# Fitting a minibinder to the PH domain of human ARAP2

The surface this binder covers is one face of a helix, together with the neighbouring strand and loop, on a PH domain of human ARAP2 (Arf-GAP with Rho-GAP domain, ANK repeat and PH domain-containing protein 2).

Target sequence: GSIKEGILKIKEEPSKILSGNKFQDRYFVLRDGFLFLYKDVKSSKHDKMFSLSSMKFYRGVKKKMKPPTSWGLTAYSEKHHWHLCCDSSRTQTEWMTSIFIAQH

Starting minibinder, 91 residues: QKKSKKEIKKEAKKEAKKALKKSKKKKKGKDDDDDDDDDFKSAADLIDDEDDVEVVMMLADFIQQLVDRGNSLKRILRLLKEFKEQVKKPQ

At the start, the binder's helices 3 and 4 lie across T93, T97, F100 and I101 of the target helix. The end of helix 4 and the tail after it follow the target's strand and loop from F57 to K62.

All structures and effects on binding here come from prediction, so they are presumably sensible guesses and not measurements. Each variant is made from the current lead, the best design so far, and compared with it.

## Helix 4 and the target helix

What does R75->T do in the binder's helix 4?

Result: The predicted effect is positive, and this variant becomes the current lead. R75 hydrogen-bonds to the backbone of target H104, whereas threonine has no lasting partner. The binder's tail also shifts toward target Y58, but the contacts do not clearly explain the gain.

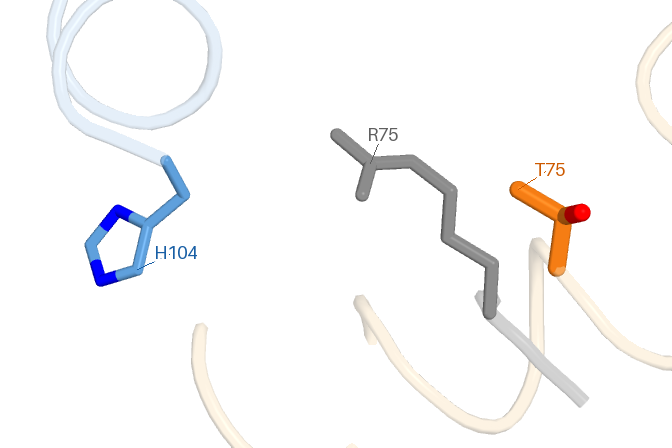
R75->T near target H104, with the old side chain gray, the new one orange and target residues blue. Each close-up shows one of several predicted models, with close polar atoms joined by dashes; the discussion ignores those that don't recur across predictions.

How does T75->L/Q86->K, changing both ends of helix 4, fare?

Result: It comes out behind in the prediction. Position 75 still makes no steady contact. Lysine at 86 stays against target F100 but loses glutamine's hydrogen bond to the backbone of target F57. That loss may matter, though neither mutation is tested alone.

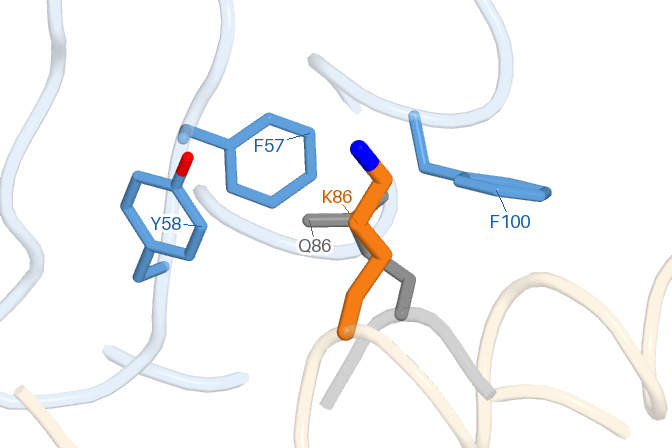
Q86->K beside target F57, Y58 and F100.

## Helix 3 and the tail

What follows from D61->Q in helix 3?

Result: The predicted effect is probably negative. Aspartate rests on target T93, while the longer glutamine hydrogen-bonds to target S89, T93 and the R90 backbone. However, binder M58, F62 and Q65 each lose some packing along the target helix, which may outweigh the new bonds.

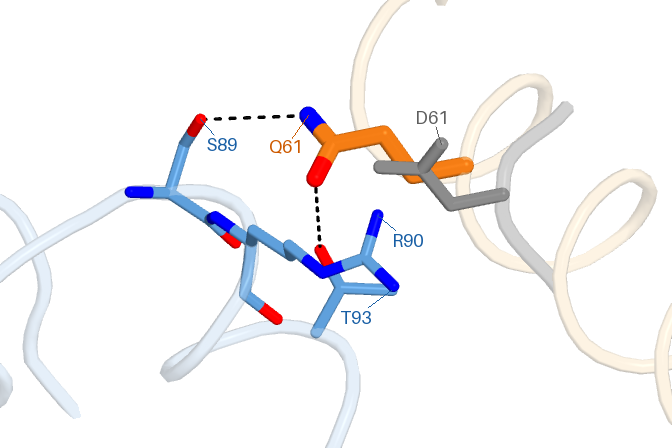
D61->Q with target S89, R90 and T93.

What happens with Q91->Y at the tip of the tail?

Result: This variant is predicted to bind worse. Tyrosine keeps glutamine's contacts with target Y58 and K62 and extends to T74 and H81. Meanwhile, binder Q86 and K89 lose packing against the target strand, so accommodating the ring may disturb its neighbours.

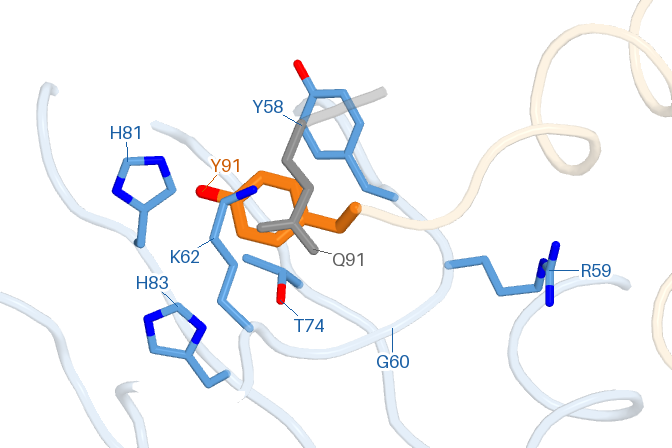
Q91->Y among target Y58, K62, T74 and H81.

How does F62->L, in the middle of helix 3, compare?

Result: It comes out ahead in the prediction and is carried forward. Leucine touches target T97 and F100, as phenylalanine does, and adds I101. Binder D61 gains a hydrogen bond to target T97, and binder D52 a salt bridge to target R59. A smaller hydrophobic side chain plausibly lets the helices settle together better.

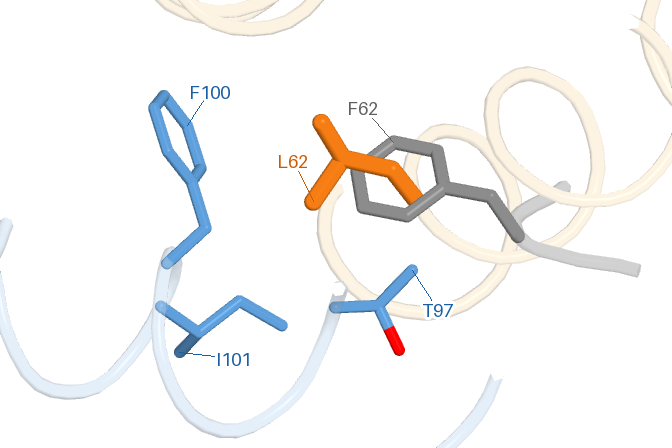
F62->L against target T97, F100 and I101.

What is the effect of L62->Q/Q86->W, spanning helices 3 and 4?

Result: The predicted effect is strongly negative. The binder can no longer be placed reliably on the target, so its new contacts cannot be read. A polar group facing target F100 and I101 could be costly, as could tryptophan's bulk near the strand.

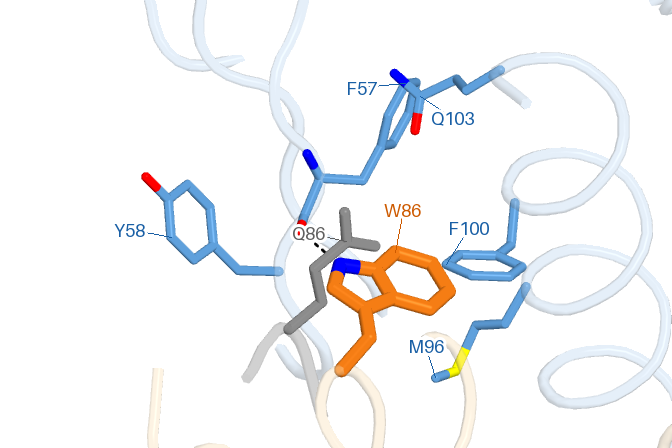
Q86->W near target F57, Y58, M96, F100 and Q103.

## Along the target strand

Where does Q91->N leave the design?

Result: It is level with the current lead in the prediction and is not kept. The shorter amide leaves target Y58 and hydrogen-bonds to target T74, Y76 and the G60 backbone, apparently an even trade.

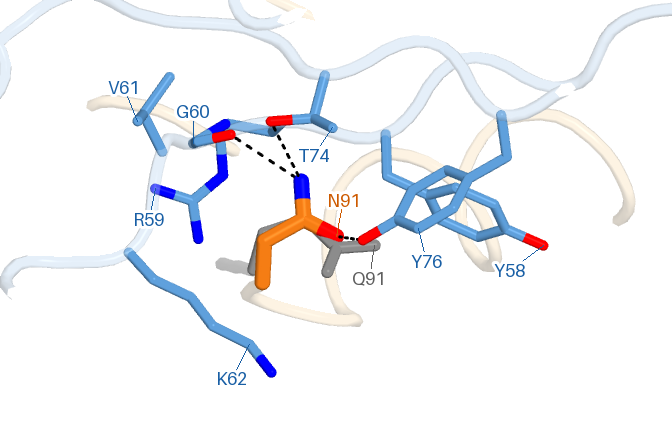
Q91->N with target Y58, G60, K62, T74 and Y76.

What about V87->A, at the end of helix 4?

Result: Predicted binding is essentially unchanged, and valine stays. Both residues hydrogen-bond to target R59 through their own backbone, an interaction that does not need valine's side chain.

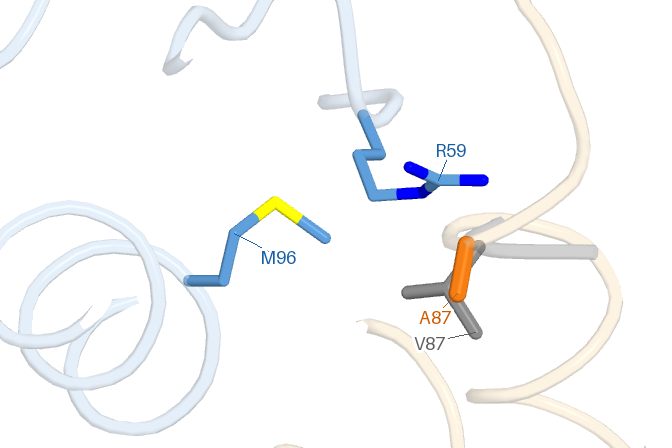
V87->A beside target R59 and M96.

How do the adjacent mutations Q86->L/V87->D perform?

Result: The predicted effect is neutral, so neither is carried forward. Position 86 exchanges target F100 for F57 and M96, and aspartate at 87 forms a salt bridge with target R59. Binder Q91 loses its contacts with target Y58 and R59, perhaps cancelling any benefit.

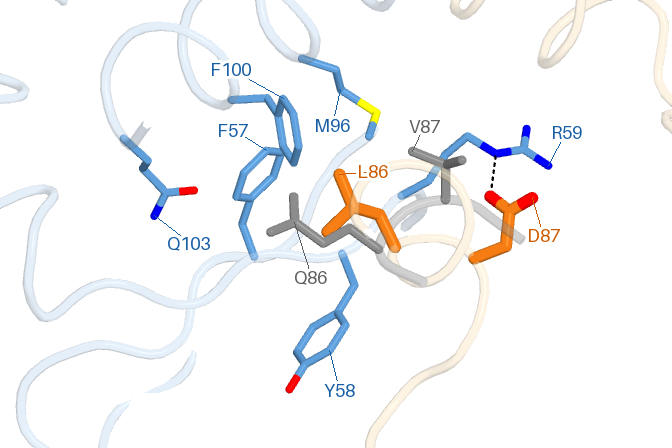
Q86->L/V87->D with target F57, R59, M96 and F100.

## Across helices 3 and 4

What does Q65->R do in helix 3?

Result: It comes out slightly ahead in the prediction and becomes the current lead. Arginine preserves the hydrogen bond to target T97 and the contact with I101, and also bonds to target S98. A long side chain with a polar tip seems to suit this mix of hydrophobic surface and hydroxyl groups.

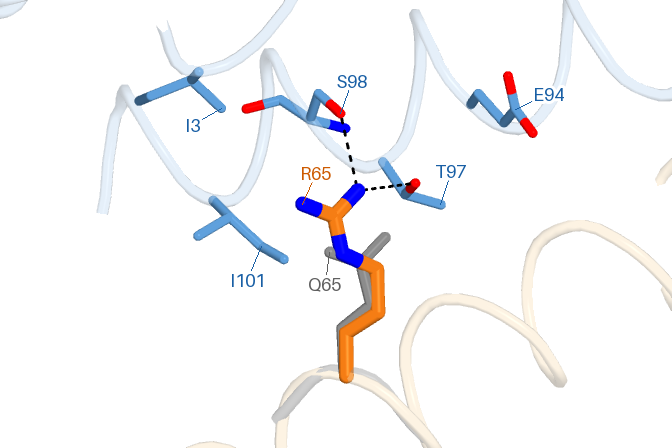
Q65->R near target E94, T97, S98 and I101.

How does M58->H, earlier in the same helix, turn out?

Result: The prediction shows no real difference, and methionine stays. Histidine fills the same space among target R59, Q92, T93 and M96. It adds a hydrogen bond to target T93, possibly offset by the lost salt bridge between binder D52 and target R59.

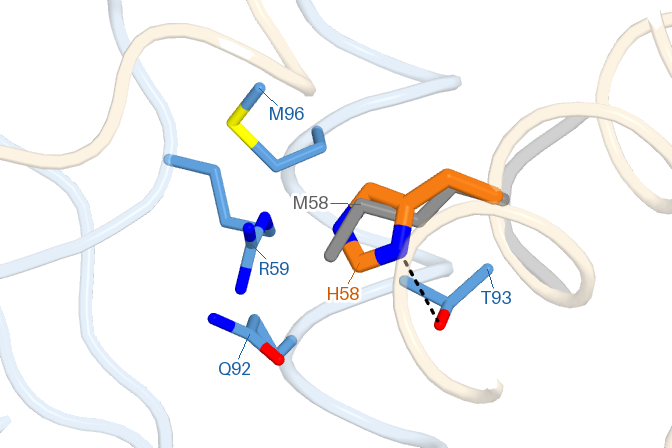
M58->H among target R59, Q92, T93 and M96.

What comes of R65->K/V87->Y, with a mutation in each helix?

Result: This variant is predicted to bind slightly better, and both mutations are kept. Lysine retains target T97 and I101 but gives up S98. Tyrosine preserves valine's backbone hydrogen bond and lays its ring against target F57, Y58, R59 and M96. That packing could contribute, but the gain belongs to the pair.

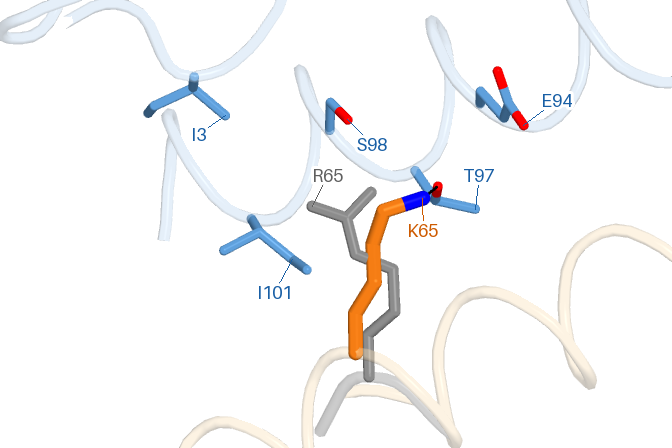
R65->K near target E94, T97, S98 and I101.

And how does K65->R/Q86->R fare?

Result: It falls far behind in the prediction. Arginine at 65 regains target S98, while arginine at 86 bonds to target Q103 instead of the F57 backbone. Binder L62, L66 and R69 lose packing on the target helix. Since an earlier lead carries R65, suspicion falls on R86, though it is not tested alone.

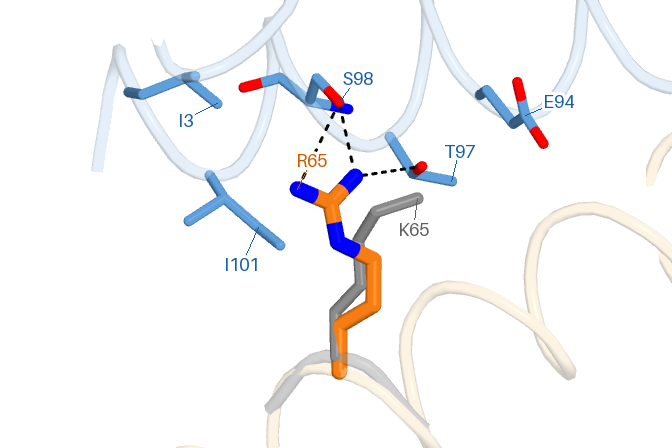
K65->R beside target E94, T97, S98 and I101.

## The tail and the interface edges

What happens with P90->K in the tail?

Result: The variant is about even with the current lead in the prediction, and proline stays. Lysine keeps the contact with target R59 and adds G60, but placing a positive charge near that arginine may cancel the benefit.

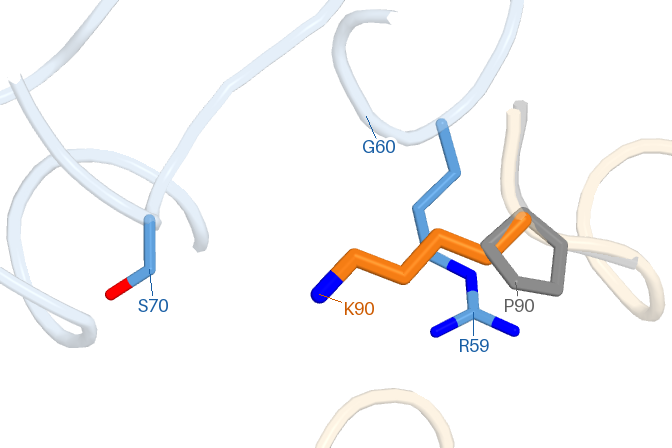
P90->K with target R59, G60 and S70.

What is the effect of R69->Y/Y87->W, at the ends of helices 3 and 4?

Result: This variant is predicted to bind much worse. Both new rings touch the same target residues as their predecessors, yet hydrogen bonds from binder Q86 to target F57 and from binder K88 to target R59 disappear. Tryptophan may crowd the strand, although tyrosine at 69 could share the responsibility.

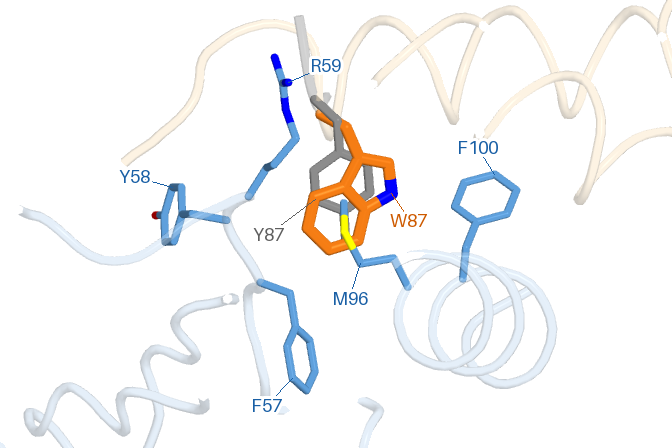
Y87->W against target F57, Y58, R59, M96 and F100.

How does K89->P in the tail compare?

Result: The predicted effect is large and negative. Lysine only grazes target R59, and proline only brushes target Y58, so direct contacts explain little. Proline restricts the backbone and may shift the whole binder, which would fit the loss of contacts from binder M58, R69 and Q86 to target M96, I101 and F57, respectively.

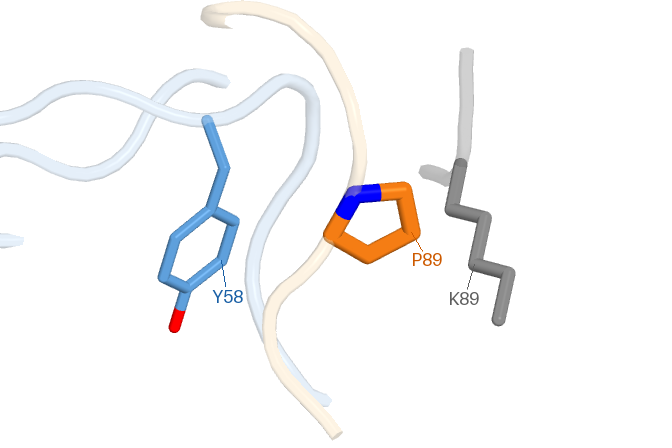
K89->P near target Y58, with the old binder overlaid on the new pose.

## Around target R59

What does P90->Y do in the tail?

Result: It comes out behind in the prediction. Where proline rests on target R59, tyrosine reaches target Y58, K62, T74 and H81, much as it does from position 91. Binder L66 and R69 leave target I101, and binder Q86 loses its bond to target F57, suggesting that the ring gains its place at the helices' expense.

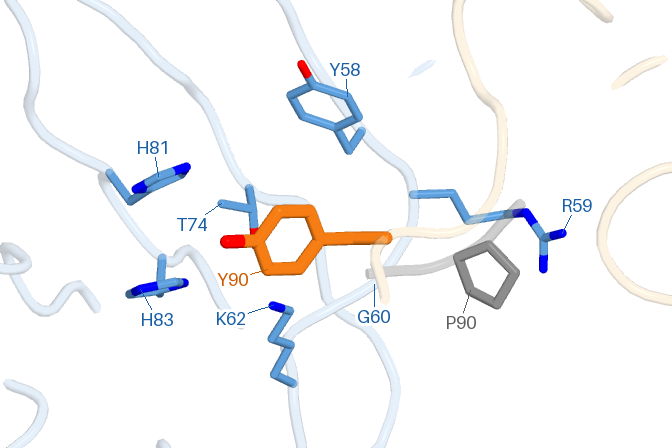
P90->Y among target Y58, R59, K62, T74 and H81, with the old binder overlaid on the new pose.

What follows from M58->E in helix 3?

Result: Predicted binding stays about the same, and the mutation is not kept. Glutamate still touches target T93 and M96 and forms a salt bridge with target R59. Binder D52 and E54 lose theirs, so the new charge seems merely to replace existing partners.

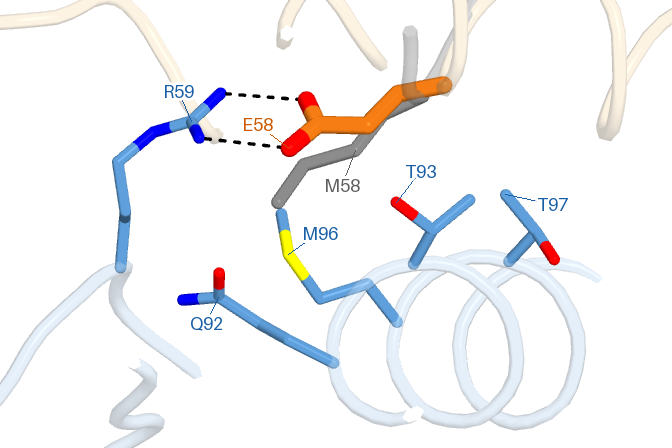
M58->E with target R59, Q92, T93, M96 and T97.

## The whole interface

The best design overall carries F62->L/Q65->K/R75->T/V87->Y relative to the start. It is predicted to bind far better than the starting design, and its interface is modelled with confidence.

Final sequence: QKKSKKEIKKEAKKEAKKALKKSKKKKKGKDDDDDDDDDFKSAADLIDDEDDVEVVMMLADLIQKLVDRGNSLKTILRLLKEFKEQYKKPQ

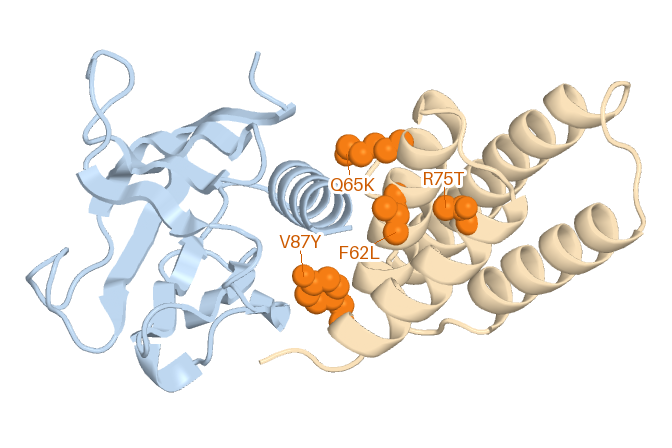
The final complex, with the target pale blue, the binder pale orange and side chains that differ from the start as orange spheres.

The predictions favor a hydrophobic core over target T97, F100 and I101, supplied by binder L62, L66, L79 and F83, with leucine preferred to phenylalanine at 62. Beside it, they favor lysine or arginine at binder position 65, able to touch target I101 while hydrogen-bonding to T97. At binder position 75, threonine is preferred to arginine despite having no steady contact.

Along the target strand, the favored design has a tyrosine at binder position 87, backbone hydrogen bonds, and acidic partners for target R59 in binder D52 and E54. Binder position 58 accepts methionine, histidine or glutamate, and 91 accepts glutamine or asparagine.

The predictions argue against proline at binder position 89, tyrosine at 90 or 91, and probably glutamine at 61. On the weaker evidence of paired mutations, they also discourage a polar residue at 62, a positive or very bulky one at 86, and tyrosine at 69 combined with tryptophan at 87. New contacts at the edge tend to bring no predicted gain when packing on the target helix is lost in exchange.